How do you grip a surface where charged side chains, greasy ones and exposed backbone sit side by side? Covering a polar group costs it its water, so a binder has to offer something in return. That is the problem posed by this patch of strands and helices on a RelE/ParE family toxin from a type II toxin-antitoxin system.

The target: MAEYHLEIGRSAERELENLEPRLGRRILASIETLASVPRPRQARKLVGSANSFRLRIGQYRVLYQVDDNTRIVTVVAIGHRRDIYR

The starting nanobody: QVQLVESGGALVQPGGSLRLSCAASGFTVSSYSMSWYRQAPGKEREWVAAISRFGGRKSYEDSVKGRFTISRDDARNTVYLQMNSLKPEDTAVYYCARFEFRGGVNKFYWGQGTQVTVSS

Computed backbone of the complex, before any changes:
């Protein structure tokens, strides 16, 4: 299984830090698995993008990108389902 | 004025060890994800190892896992790559990189590289 470097964008990091600690740890744990499995079965590919995905964790959504050439998964946004569409 | 300066590359026998250093200036290494890439003659640059700014998580390409260790020294603003059990296929120019996601794209800042040669 090929490993990727996991990067969390600064905006996503701030959102993660603002969450209730137990929820933040749950979301972080799910994000960390993307380094080993960048396209898990439960992730949905975003319309209009070749390399962007959405992962659902409870009421929260994680938007991320996968770059196979540089072996980087980048978490772009973390937000409540009502906020993430913006 | 972001600057990355790699050092420590040398000629070494198979099975030997080297420690590469990446001295950074113009930014704090702990504030960014830092990585090592390598490029052998006639090949594309390939990822080797990374240390995340988020929690200091380390990750490695499969062929070096267990042999190489990435680390950083915040006091010296330096990133290291300890390379053990070196093989001829590890021969390459090794580059330190700072990674950041900005403006919707991944941006890299590269050092000049340091040559590692493992004699066959």
């Amino acid at each position: 299984m090929a490993e990727y470097h996991l990067e969390i964008g600064r905006s996503a990091e701030r959102e993660l830090e603002n969450l209730e600690p137990r929820l933040g740890r749950r979301i972080l744990a799910s994000i960390e698995t993307l380094a080993s499995v960048p396209r898990p079965r439960q992730a949905r590919k975003l319309v209009g993008s070749a390399n962007s995905f959405r992962l659902r964790i409870g009421q929260y959504r994680v938007l991320y990108q996968v770059d196979d050439n540089t072996r980087i998964v980048t978490v772009v946004a973390i937000g409540h389902r009502r906020d993430i569409y913006r | 004025q972001v600057q990355l300066v790699e050092s420590g590359g040398a000629l070494v026998q198979p099975g030997g060890s080297l420690r590469l250093s990446c001295a950074a200036s113009g930014f704090t290494v702990s504030s960014y994800s830092m990585s090592w890439y390598r490029q052998a003659p006639g090949k594309e640059r390939e990822w080797v190892a990374a240390i995340s700014r988020f929690g200091g998580r380390k990750s490695y390409e499969d062929s070096v896992k267990g042999r190489f260790t990435i680390s950083r020294d915040d006091a010296r603003n330096t990133v290291y790559l300890q390379m053990n059990s070196l093989k001829p296929e590890d021969t390459a120019v090794y580059y330190c990189a700072r990674f950041e996601f900005r403006g919707g794209v991944n941006k890299f800042y590269w050092g000049q590289g340091t040559q590692v040669t493992v004699s066959s």

Numbering runs sequentially along each chain. Each variant is compared with the parent, the best design so far. All structures and outcomes here are computed predictions, plausible but untested by experiment.

Binder S33, in CDR1, hydrogen-bonds to target E7. Binder R53, in CDR2, forms salt bridges with target E7 and E13, bonds to the I8 backbone and lies against R10. True or false: S33D with R53I strengthens binding?

Prediction: False; binding gets much weaker. The binder finds no reliable pose. A likely reason is that the pair sets a negative charge beside target E7 while removing a positive partner.

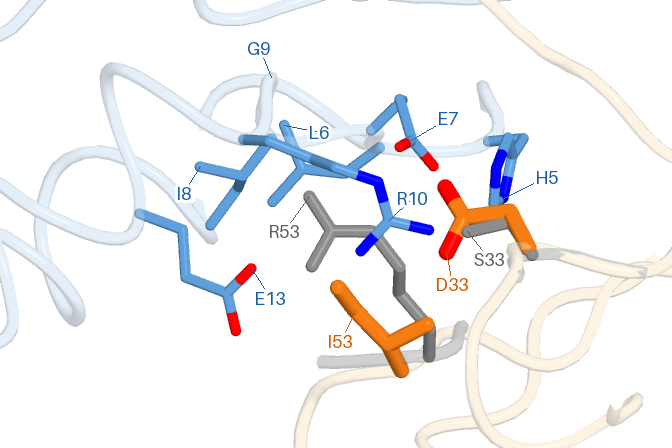
S33D and R53I, overlaid on the parent's pose near target E7, I8, R10 and E13, with old side chains gray, new ones orange and target residues blue. Only one of the repeated predictions is pictured each time, with dashes for its possible hydrogen bonds; some don't hold up in repeat predictions, and the text doesn't count them.

In CDR1, Y32 only grazes target R10, while S33 bonds to target E7. What would you expect Y32Q with S33T to do to binding, if anything?

Prediction: Probably weaken it, by a lot. No convincing complex emerges. Threonine keeps a hydroxyl, but its extra methyl may crowd the site, or the tyrosine may be needed to shape the loop.

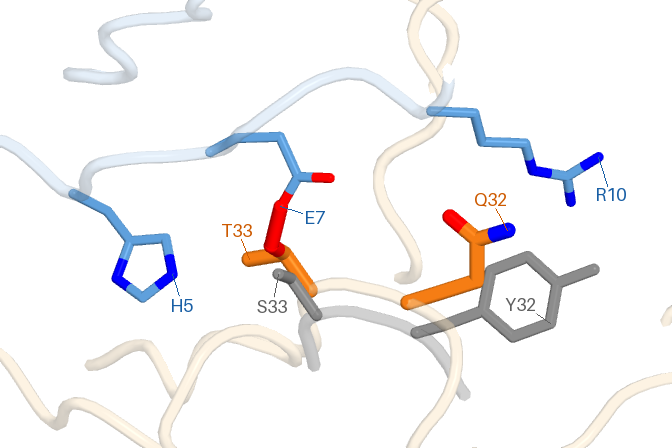
Y32Q and S33T beside target H5, E7 and R10.

Binder S52 brushes target H5 and L6, and F99, in CDR3, rests on target E7 and I72. Is S52T with F99L predicted to strengthen or weaken binding?

Prediction: Strengthen it, and this variant becomes the parent. T52 now sits against target H5, and L99 keeps both of the ring's partners. Either the added methyl or the smaller residue at 99 could improve the fit.

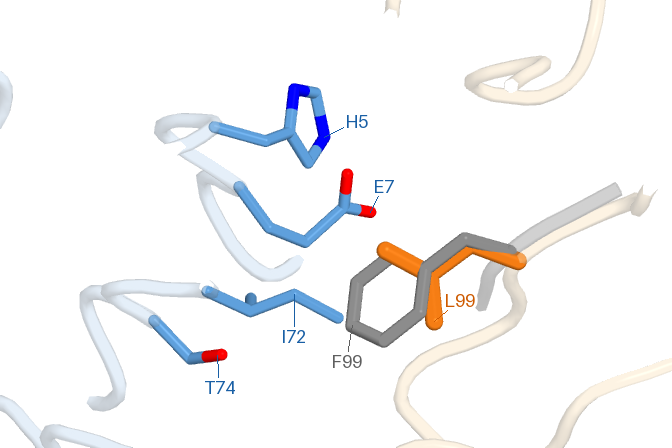
F99L among target H5, E7, I72 and T74.

In this parent, R57 of CDR2 skims target E32, and F101 of CDR3 covers target T74 and V76. Should we expect R57F with F101H to keep, gain or lose binding?

Prediction: Likely to lose a great deal. The binder cannot be placed with confidence. Polar histidine may be a poor cover for the target's methyl groups, though R57F could share the blame.

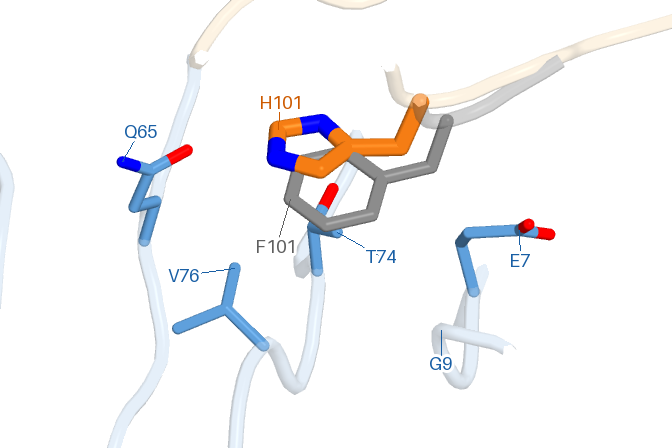
F101H near target Q65, T74 and V76.

Binder R57 has only that glancing contact with target E32, while L99 leans on target E7 and I72. Real talk: is R57I with L99I bad news for binding?

Prediction: Yes, binding suffers badly. I57 meets target E32, I99 keeps only target I72, and binder Y60 gains a backbone hydrogen bond to target E3. Trading a positive charge for a hydrocarbon beside a glutamate may hurt, but these contacts don't settle the cause.

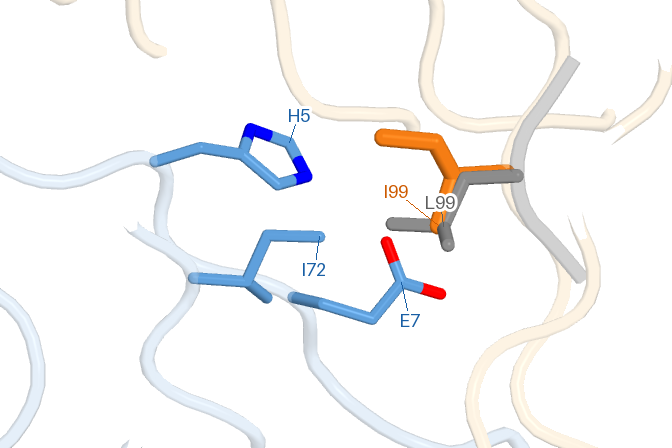
L99I beside target H5, E7 and I72.

Within CDR3, L99 contacts target E7 and I72, and F101 contacts target T74 and V76. Is binding enhanced by L99F with F101H?

Prediction: No, greatly diminished. F99 keeps the same partners. H101 hydrogen-bonds to target Q65 and retains T74 but leaves V76, while binder N106 shifts its hydrogen bond from target T74 to D67. The new polar contacts may not repay the lost nonpolar cover, although restoring F99 could also cost something.

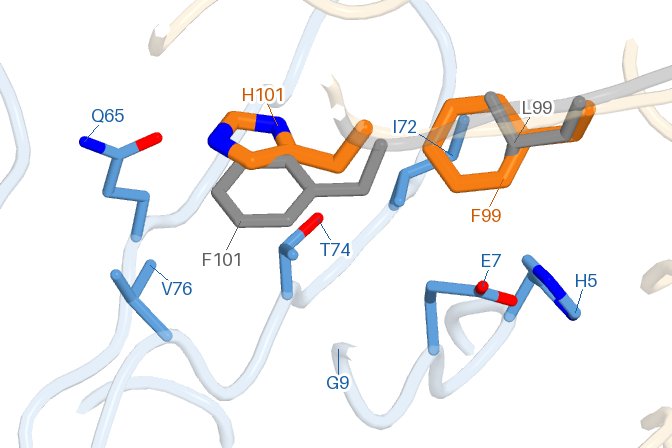
L99F and F101H with target E7, Q65, I72, T74 and V76.

In CDR2, G55 has no steady partner, and R57 just reaches target E32. True or false: G55R with R57I strengthens binding?

Prediction: False; binding gets weaker. R55 settles on target L28, I57 on target E32 and L99 on target H5, but binder R53 loses its salt bridge to target E7. The extra packing may not make up for poorer charge pairing.

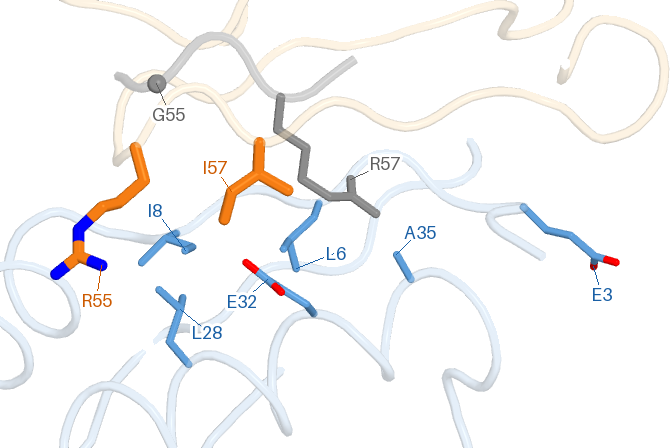
G55R and R57I near target L28, E32 and A35.

The parent's F54 lies against target E13, with R57 at the fringe of target E32. What, if anything, would you expect from F54Y with R57F?

Prediction: Probably much weaker binding. Yet Y54 reaches target I8, E13, L16, E17 and L28, and F57 reaches target L6, E32 and A35. New hydrogen bonds appear elsewhere, though binder F108 leaves target T70. The contacts don't explain so large a drop, a reminder that touching more need not mean fitting better.

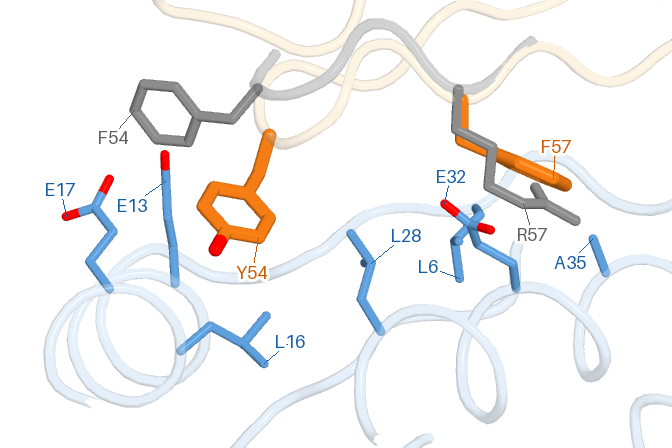
F54Y and R57F near target E13, L16, L28 and E32, with the parent overlaid on the variant's pose.

Binder L99 sits against target E7 and I72. Is L99I alone predicted to strengthen or weaken binding?

Prediction: Strengthen it, so I99 joins T52 in the parent. I99 keeps target I72 and lets go of E7, and binder Y60 gains its backbone bond to target E3. Isoleucine's branching may suit the nonpolar neighbor while giving the carboxylate room. This also implicates R57I in the earlier pair's decline.

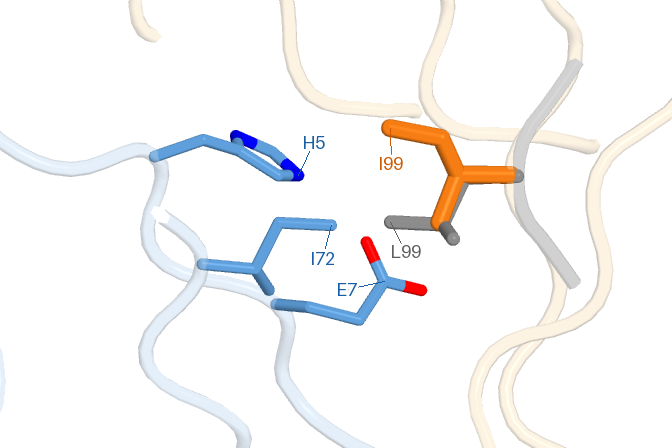
L99I with target H5, E7 and I72.

Farther along CDR3, G104 grazes target Q65, while N106 rests on target I72 and hydrogen-bonds to T74. Would you expect G104Q with N106H to keep, gain or lose binding?

Prediction: Likely to lose it, by a wide margin. There is no dependable pose to inspect. The loop may need glycine's flexibility, or histidine may be unable to reproduce asparagine's hydrogen bond.

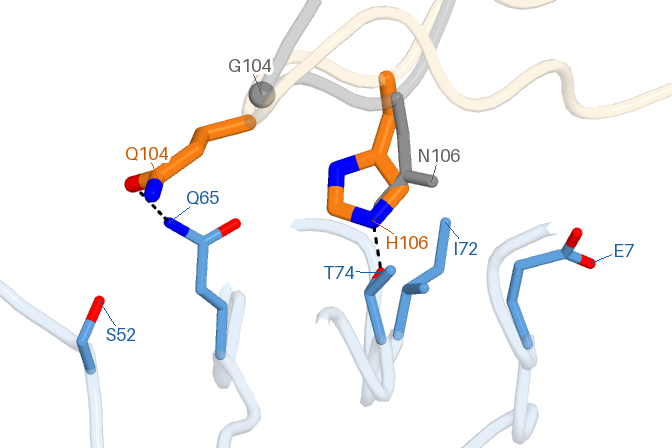
G104Q and N106H near target Q65, I72 and T74.

Binder S33 bonds to target E7, and S59, in CDR2, sits against target E3. Is S33L with S59D bad news for binding?

Prediction: Yes, binding suffers severely. The model offers no trustworthy arrangement. Leucine's side chain cannot donate a hydrogen bond, and aspartate probably repels target E3, so either could be responsible.

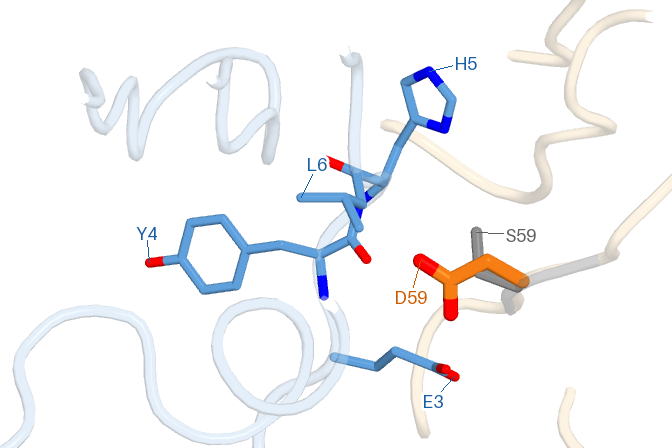
S59D near target E3, Y4 and H5, with the variant overlaid on the parent's pose.

Binder S33 and R53 both engage target E7, and the arginine also contacts target I8, R10 and E13. Is binding enhanced by S33N with R53K?

Prediction: No, sharply diminished. The pose is again uncertain. Polarity and charge are preserved, so geometry may be the issue: asparagine is larger than serine, and lysine lacks arginine's broad fan of hydrogen-bond donors.

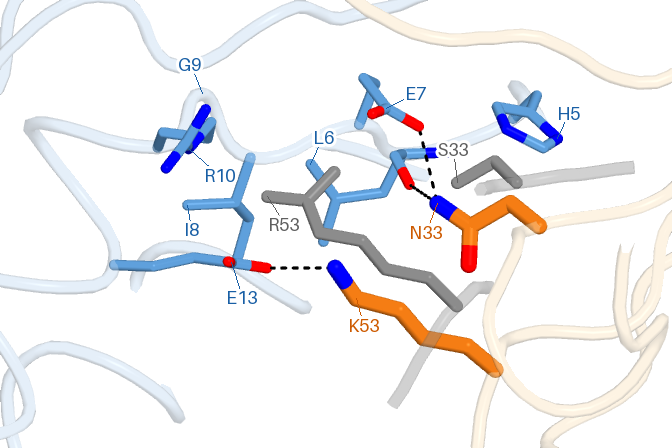
S33N and R53K beside target E7, I8, R10 and E13.

Binder F54 rests its ring on target E13. True or false: F54I strengthens binding?

Prediction: False; binding is essentially unchanged, and the parent stays. I54 contacts the same glutamate, suggesting that this job doesn't require an aromatic ring.

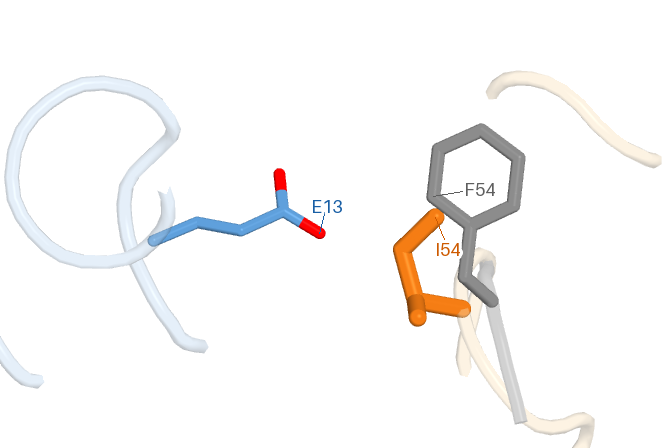
F54I beside target E13.

Binder I99 nestles against target I72. What would you expect I99Y to do to binding?

Prediction: Probably weaken it drastically. No clear docking arrangement remains. Phenylalanine can sit here in other designs, so the ring alone is an incomplete explanation; tyrosine's hydroxyl may lack room or a partner.

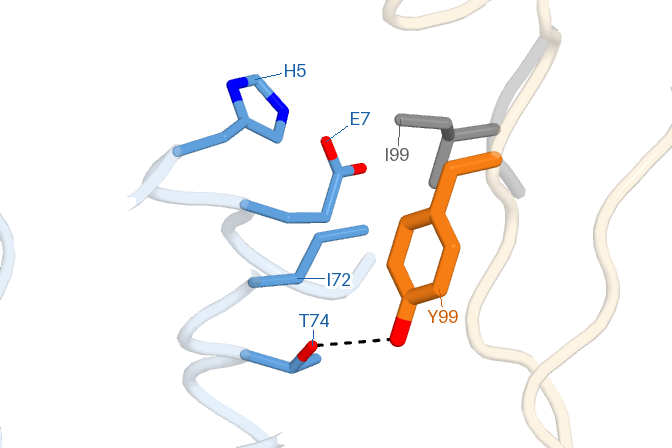
I99Y among target H5, E7, I72 and T74.

In the current parent, T52 only brushes target H5 and L6, and F54 contacts target E13. Is T52S with F54I predicted to strengthen or weaken binding?

Prediction: Strengthen it, and both mutations enter the parent. S52 remains in light contact, while I54 now reaches target I8 as well as E13. Since F54I alone is neutral, serine helps at least in this pairing, perhaps by letting the loop settle closer.

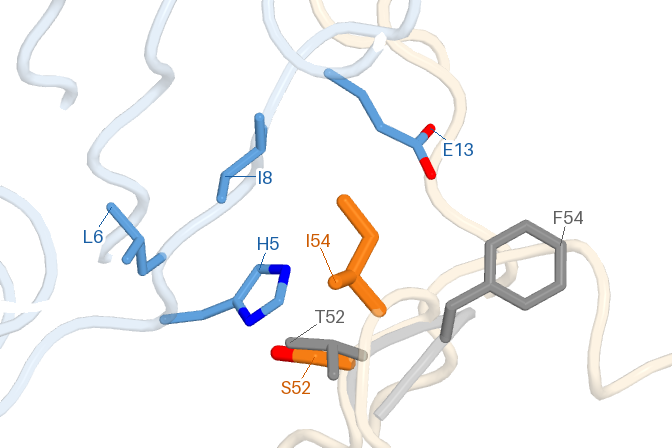
T52S and F54I with target H5, L6, I8 and E13.

Binder R53 now pairs with target E13, bonds to the I8 backbone and lies against the similarly charged R10. Is R53Y expected to keep, gain or lose binding?

Prediction: Likely to keep it, and the parent retains R53. Y53 preserves the backbone bond and packs against target I8 and R10. Relief from charge repulsion may offset the lost salt bridge.

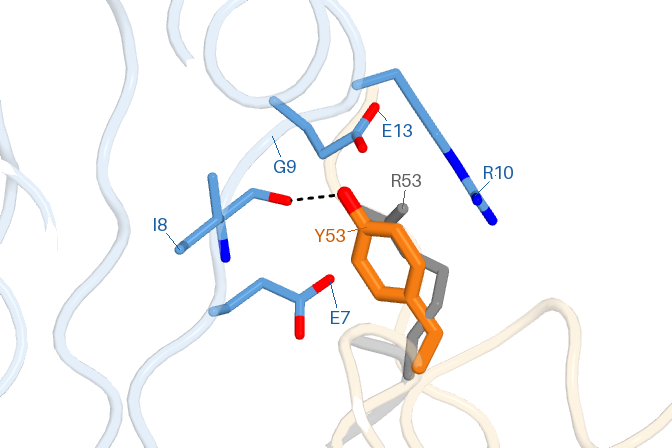
R53Y near target I8, R10 and E13.

The best design of the series differs from the start by F54I and F99I, with position 52 back at serine. It is predicted to bind far better than the start, through a confidently modelled interface.

Its sequence: QVQLVESGGALVQPGGSLRLSCAASGFTVSSYSMSWYRQAPGKEREWVAAISRIGGRKSYEDSVKGRFTISRDDARNTVYLQMNSLKPEDTAVYYCARIEFRGGVNKFYWGQGTQVTVSS

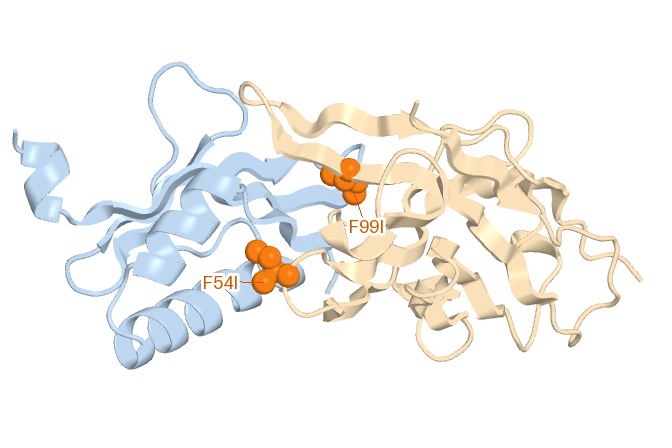
The final complex, with the target pale blue, the binder pale orange and the side chains changed by F54I and F99I as orange spheres.

So what does this target want? Over target T70, I72, T74 and V76, the predictions favor nonpolar cover from binder I99, F101 and F108, with N106 supplying a hydrogen bond. Shape matters at 99, where isoleucine outranks leucine and tyrosine fares very poorly. The framework adds contacts through Y37, W47, Y60 and K65, none of them varied here.

On the polar side, the favored designs keep a small hydrogen-bond donor, S33, beside target E7, and an arginine or tyrosine at 53 that bonds to the target's I8 backbone. Nearby, they pair a small serine at 52 with isoleucine at 54.

The predictions argue against replacing binder S33, making R57 hydrophobic, putting histidine at 101, placing an acid at 59 or enlarging G104 and N106 together. Most of those warnings come from paired mutations, so the blame for any single change remains uncertain.